The target is the regulatory protein SoxS from Alphaproteobacteria.

Target sequence: MSRPVLSALLLLVLSGLPGRPAPALELVMVEQAGCPWCARWDAEVGPEYPLTAEGRAAPLRRIDLHAPLPEDLILDSRPRLTPTFILVDDAGRELGRIEGYPGEDFFWGLLGILLDRAEPERDGQD

Starting nanobody, numbered sequentially along the chain: QVQLQESGGGLVQPGGSLRLSCAASGFIFSITIMGWFRQAPGKEREFVAASISSRGATNYADSVKGRFTISTDNAKNTVYLQMNSLNSGDTAVYYCAAGDILGFVGGKFRNADYWGQGTQVTVSS

Co-folded model of the target and the binder:
Amino acid sequence: MSRPVLSALLLLVLSGLPGRPAPALELVMVEQAGCPWCARWDAEVGPEYPLTAEGRAAPLRRIDLHAPLPEDLILDSRPRLTPTFILVDDAGRELGRIEGYPGEDFFWGLLGILLDRAEPERDGQD
Amino acid sequence: QVQLQESGGGLVQPGGSLRLSCAASGFIFSITIMGWFRQAPGKEREFVAASISSRGATNYADSVKGRFTISTDNAKNTVYLQMNSLNSGDTAVYYCAAGDILGFVGGKFRNADYWGQGTQVTVSS
């Protein structure tokens, strides 16, 4: 004779978990006024960024180098130069960064690597 | 630990060519970028070229664009620097460099996790 209390507890645990949202990523761009390489990124990548798969996966968030660091970000170190691009997860934790803008080809290459590393891990670690 | 071994340096006449090689060995699965820096006597070490071989991306210092070509052989974990149209300003010790995602200042690599011992390139005037 199975006990219905155990079944009810299991259902409560499952109903507490099923709505787990997909991980939300952001690409935090650390910038400042008068930054020539920030302006170059804005011209070369900025217009297309939100239209790409990368930009939809990690929407851009801009912060200022000289402002206090937003409290929701958990970075490995305070950024010291602009532009700095920091990929963060939904808890605001740094997953990796690109310090400086190395031109379009290298930017997309490095971002792609960061995004690949941020994908959910499913026994893919060998 | 990662080891980088350069070869191919030497003496060359102006207008000549050299091909540098750098083989990586050891625990290399985390290396994303391989490239080259150089240092002339009395000058700071400067970026020359880099490649993200898994993505086919390359980056060159302005002073070498059109003359130098970086390429890779992933099966050998080796990066090459083909240097053409050499001039006296190219005389330097060339260092192989490798790392994970590197910082850039002004569109140039700033640092690397691993360095080779260097190979001398001398362009006689």

All structures here are computed models of the complex, and all binding outcomes are predictions drawn from them, not measurements.

## Variant 1: T58G and G106P

T58G in CDR2 and G106P in CDR3 lower predicted affinity relative to the starting design, which remains the reference. Binder P106 gains contact with target loop residues G100 and P102, but binder A50 loses target F106. Both edits change backbone flexibility, which may unsettle the fit.

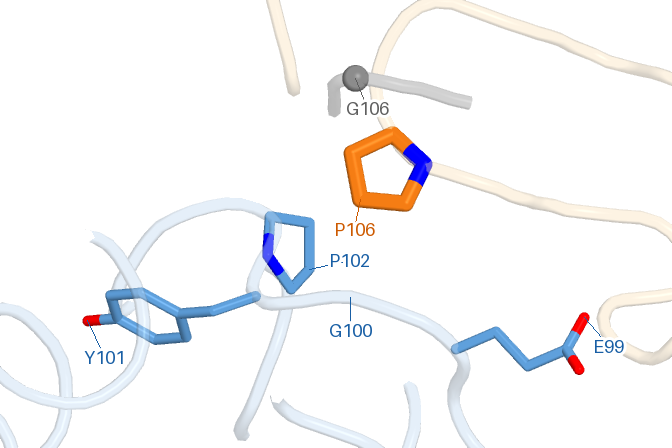
G106P near target E99, G100, Y101 and P102, with the old binder laid onto the new pose (old side chain gray, new orange, target blue). Each close-up shows one of several predicted models, with close polar atoms joined by dashes; only those that persist from model to model count as bonds in the text.

## Variant 2: I52L and D100Q

I52L in CDR2 with D100Q in CDR3 gives a predicted loss. Leucine keeps target F106, G109 and L110 but misses I113. Glutamine still touches target R117 but, being neutral, cannot form aspartate's salt bridge. Binder I101 also loses target L110.

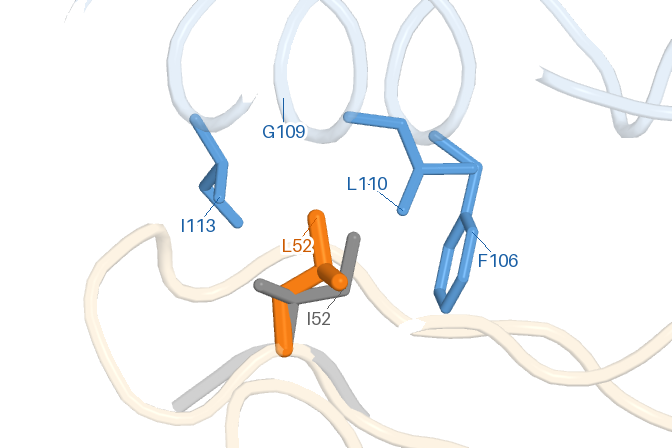
I52L beside target F106, G109, L110 and I113.

## Variant 3: R55Y and A57M

With R55Y and A57M in CDR2, the nanobody is expected to be a much weaker binder, and it cannot be placed reliably. In the reference, binder R55 lies along a target helix, hydrogen-bonding to the G112 backbone and pairing with D116. Tyrosine lacks that charge, and methionine may crowd target D105 and F106.

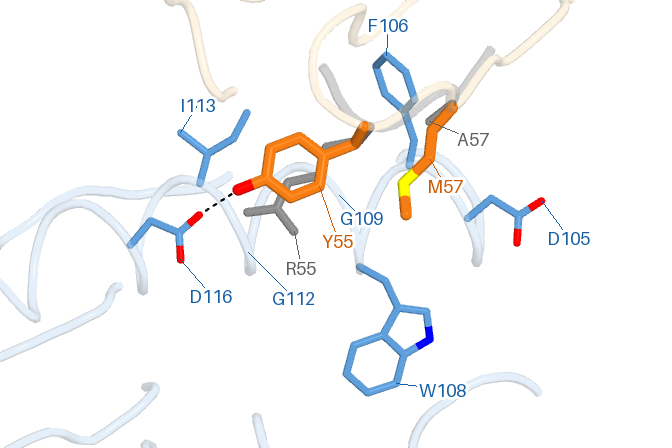
R55Y and A57M with target D105, F106, G112 and D116.

## Variant 4: A50V and T58I

The CDR2 edits A50V and T58I are expected to hurt. Binder V50 meets target F106 as alanine did, and I58 only grazes it. Meanwhile, binder A57 loses target D105 and binder N59 loses F106, suggesting that added bulk displaces neighbors.

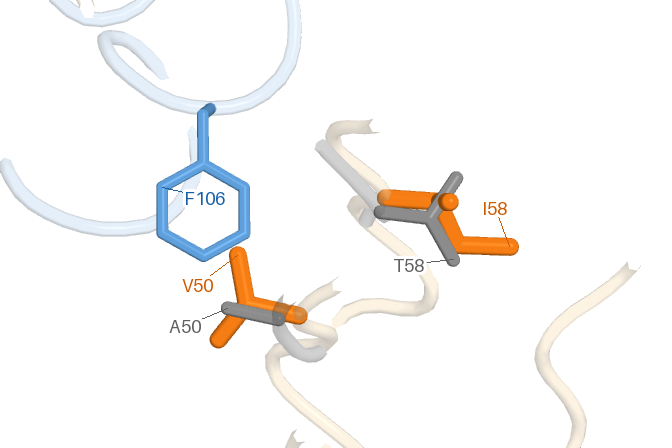
A50V and T58I beside target F106.

## Variant 5: A57V and I101R

A57V and I101R leave predicted affinity about level, so the reference stands. Binder V57 keeps alanine's contacts with target D105 and F106. Binder R101 gives up hydrophobic contact with target L110 and L114 and approaches the like-charged R97. The contacts do not explain why this costs so little.

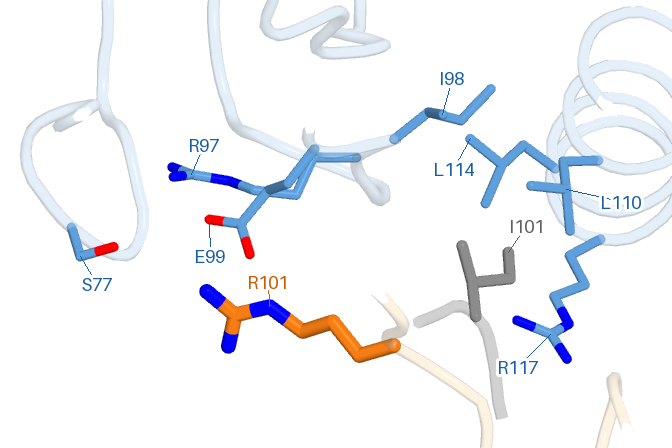
I101R near target R97, L110, L114 and R117.

## Variant 6: I52D and G103Y

A large predicted loss follows I52D and the CDR3 edit G103Y, leaving no dependable model of the complex. Aspartate would put a charge against target F106, L110 and I113, a likely penalty on such a nonpolar surface. Tyrosine also adds bulk where binder G103 only brushed target E99.

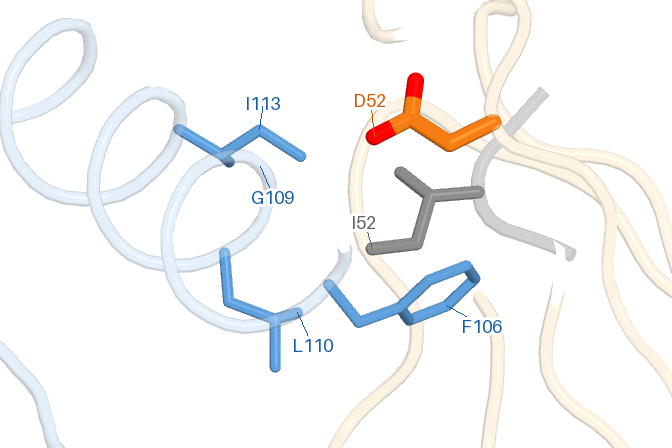
I52D with target F106, G109, L110 and I113.

## Variant 7: S51Y and I52V

Predicted affinity is lower with S51Y and I52V in CDR2. Binder Y51, like serine, hardly reaches target F106. The shorter V52 retains F106, L110 and I113 but loses target G109, so it may cover the helix less completely.

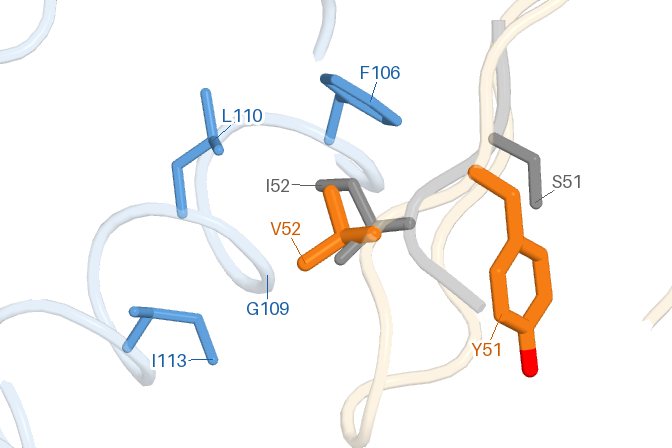
I52V and S51Y near target F106, G109, L110 and I113.

## Variant 8: S51Y and D100E

Pairing S51Y with D100E is expected to hurt greatly, and the binding position becomes uncertain. Glutamate keeps the charge that binder D100 offers target R117, but its extra length may spoil the geometry. Tyrosine could also be responsible, having appeared in the previous loss.

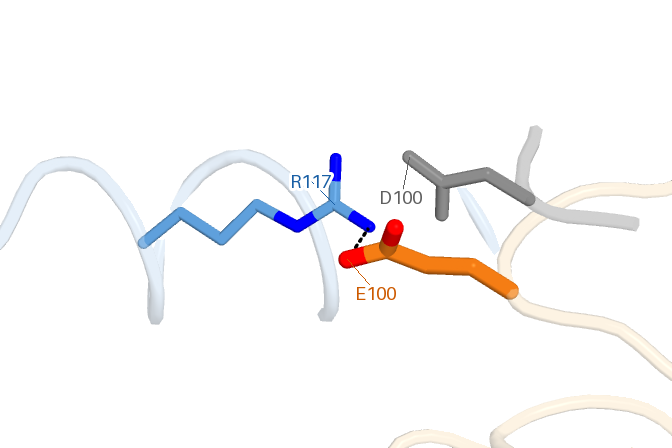
D100E beside target R117.

## Variant 9: I33R and D100W

I33R in CDR1 and D100W make the predicted affinity far lower, with no trustworthy pose. Binder I33 normally rests against target F106 and L110, poor surroundings for arginine's charge. Tryptophan cannot replace the salt bridge to target R117.

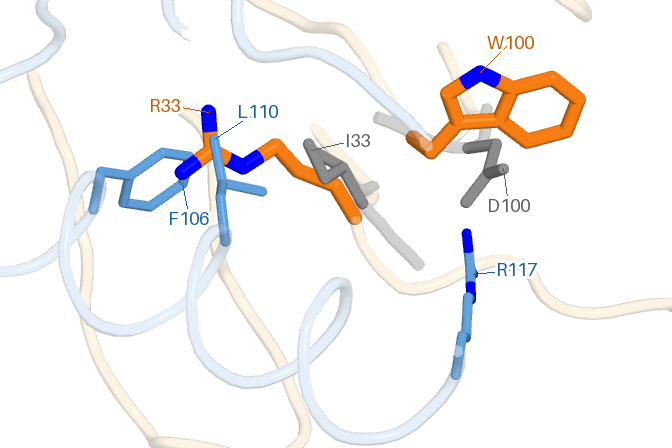
I33R and D100W near target F106, L110 and R117, with the variant laid onto the earlier design's pose.

## Variant 10: A50I and G106E

A50I with G106E produces a large predicted loss and no settled arrangement of the chains. Isoleucine may be too large for binder A50's place against target F106, consistent with variant 4. Glutamate adds charge and restricts the backbone where binder G106 skimmed target W37.

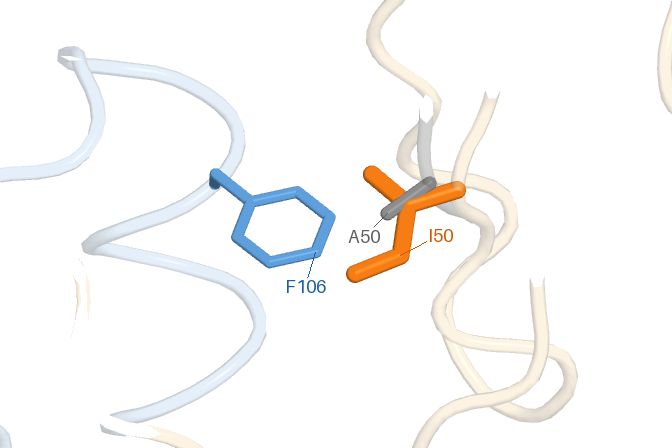
A50I beside target F106.

## Variant 11: T32S and A57V

T32S in CDR1 and A57V leave predicted binding essentially unchanged and are not kept. Serine's hydroxyl preserves the hydrogen bond to target R117, though contact with I113 goes. Binder V57 holds target F106 but not D105, and binder I101 loses L110. These losses appear tolerable together.

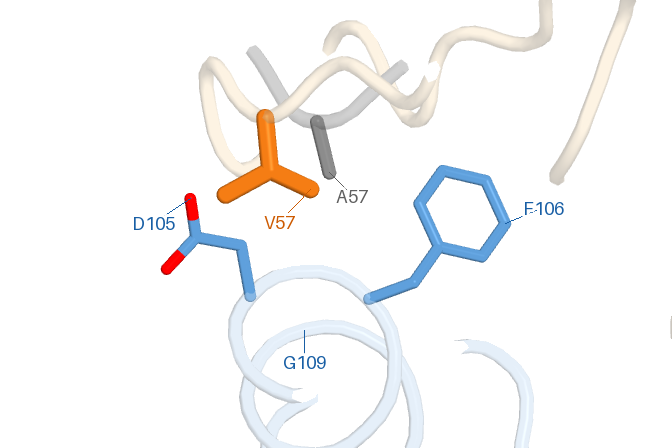
A57V near target D105, F106 and G109.

## Variant 12: T32I and G106W

Neither a gain nor a loss is predicted for T32I with G106W, and the reference is retained. Binder I32 makes the opposite trade to serine, keeping target I113 while losing the R117 hydrogen bond. Binder W106, despite its size, only brushes target W37 and E99.

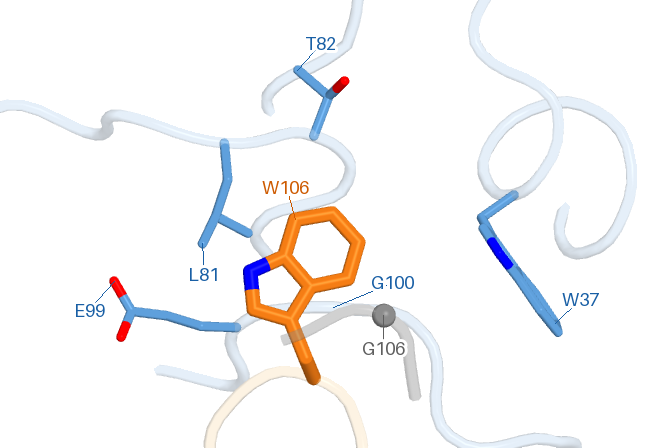
G106W near target W37, L81, E99 and G100, with the old binder laid onto the new pose.

## Variant 13: S30K and N59S

S30K in CDR1 and N59S in CDR2 have little predicted effect and are set aside. Binder position 30 makes no lasting contact either way. S59 reproduces asparagine's hydrogen bond to the target P102 backbone and its contact with F106. Elsewhere, binder V105 reaches target L81, while binder K65 nears the like-charged target R40.

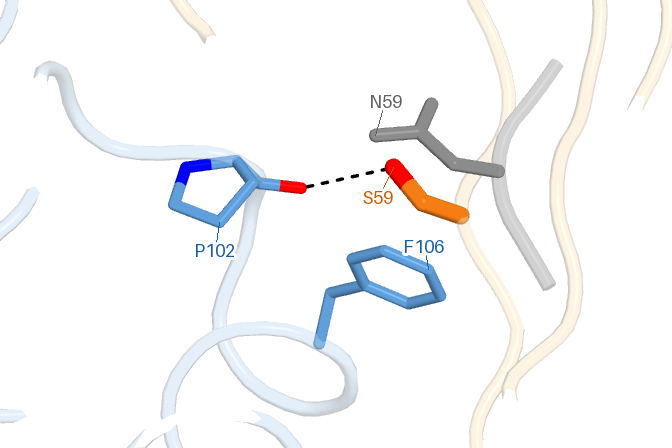
N59S beside target P102 and F106.

## Variant 14: T32G and A57V

Combining T32G with A57V is expected to give a weaker binder. Glycine loses the hydrogen bond to target R117 and nearly all contact with I113. Binder V57 loses target D105, and binder A50 loses F106. Variant 11 differs only in having serine here, so position 32 appears to need a side chain that keeps at least one of threonine's interactions.

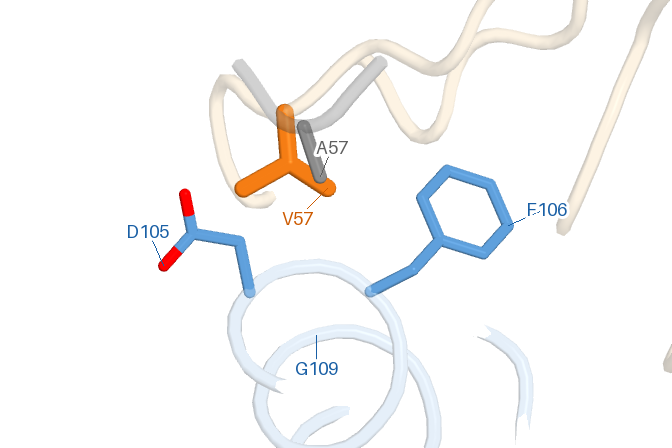
A57V with target D105, F106 and G109.

## Variant 15: A57V and F109V

A57V with F109V in CDR3 gives a predicted gain, and this variant becomes the reference. Binder V57 maintains contact with target D105 and F106, while binder V109 gives up phenylalanine's contact with F106. The contacts do not explain the improvement. A57V brought no gain in its earlier pairings, but neither edit is tested alone.

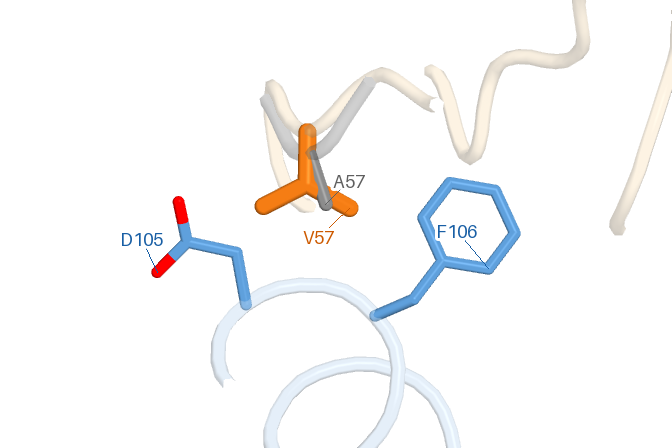
A57V beside target D105 and F106.

## Variant 16: L102F and G103T

Adding L102F and G103T in CDR3 makes predicted affinity much higher, and both are carried into the new reference. Binder L102 had no persistent contact, whereas F102 nestles against target I98, L110, L114 and R117 and forms a backbone hydrogen bond with E99. Binder T103 also touches and hydrogen-bonds to E99, which glycine only grazed.

Binder I101 gives up target I98 and L114, and binder I33 shifts from L110 to F106. The pair probably works by filling a hydrophobic patch while fastening CDR3 to the target strand.

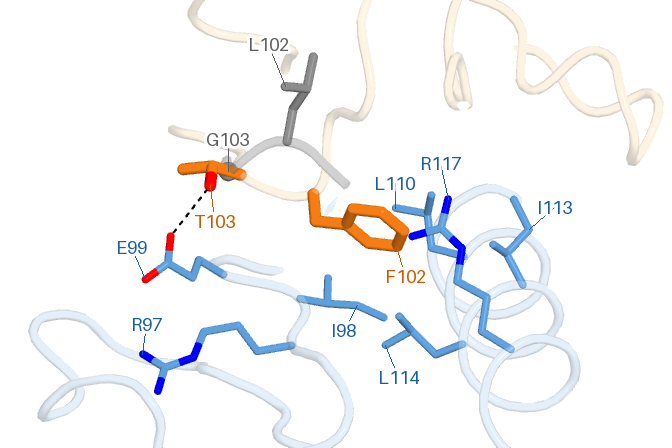
L102F and G103T with target I98, E99, L110, L114 and R117.

## Variant 17: S51T and G106A

Against the new reference, S51T and G106A bring a large predicted loss and are discarded. Binder T51 remains marginal to target F106, and A106 loses glycine's light touch on W37. Binder F102 loses target I98, L110 and its E99 backbone bond. Gains elsewhere, including a hydrogen bond from binder T32 to target R117, apparently do not compensate.

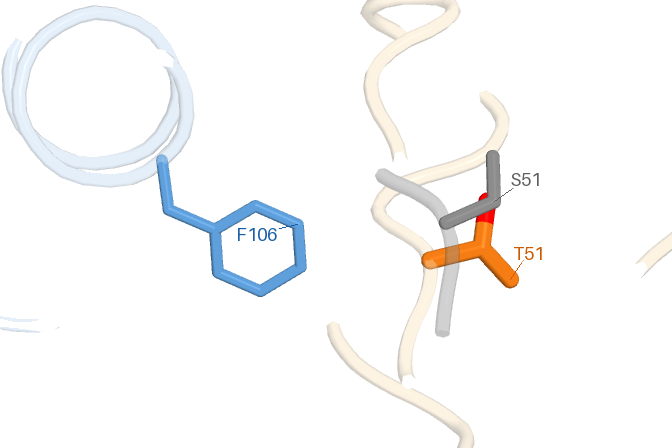
S51T near target F106.

## Variant 18: G106N and G107D

G106N and G107D in CDR3 are expected to weaken binding greatly, so the reference stays. Both new side chains reach target W37, and N106 hydrogen-bonds to it. Yet binder F102 again loses target I98 and the E99 backbone bond, while binder I33 moves from F106 to L110. Replacing the glycines may reshape the loop at the expense of better contacts.

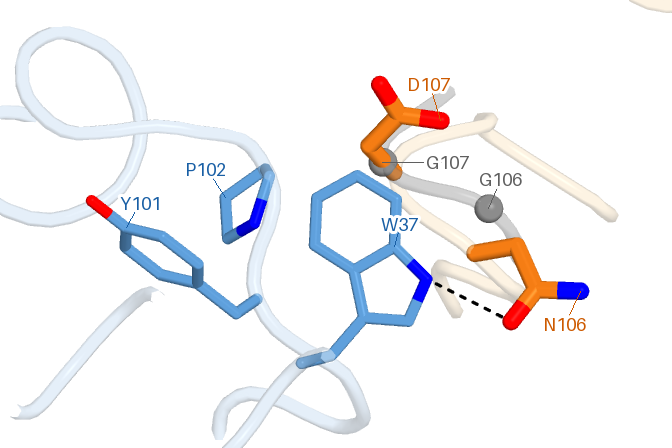
G106N and G107D near target W37, Y101 and P102.

## What the predictions favor

The best design is variant 16, which carries A57V, L102F, G103T and F109V and shows a large predicted gain over the start.

Final sequence: QVQLQESGGGLVQPGGSLRLSCAASGFIFSITIMGWFRQAPGKEREFVAASISSRGVTNYADSVKGRFTISTDNAKNTVYLQMNSLNSGDTAVYYCAAGDIFTFVGGKVRNADYWGQGTQVTVSS

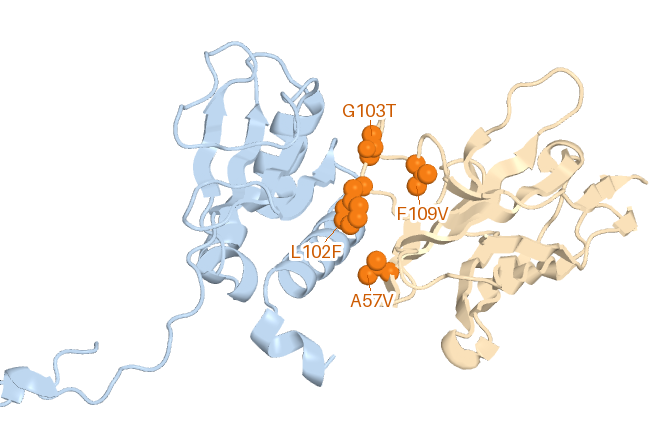
The final complex, with the target pale blue, the binder pale orange and side chains that differ from the start as orange spheres.

The predictions favor nonpolar coverage of the target helix around F106, G109 and L110, supplied by binder I33, I52, V57 and F104, with a small alanine at 50. Charged partners sit at the edge: binder R55 for target D116, and binder D100 for target R117. Binder position 32 accepts threonine, serine or isoleucine, and position 59 accepts asparagine or serine.

The largest predicted gain pairs an aromatic ring at binder 102, against target I98, L110 and L114, with a small hydrogen-bonding side chain at 103 for target E99. The backbones of binder F102 and F104 also bond to E99.

The predictions argue against charges at binder 33 or 52, more bulk at 50, glycine at 32, and replacing S51, I52, R55 or D100, although these edits were all made in pairs. Binder G106 and G107 are safest retained, with only tryptophan at 106 appearing tolerated. New contacts with target W37 do not seem worth dislodging binder F102.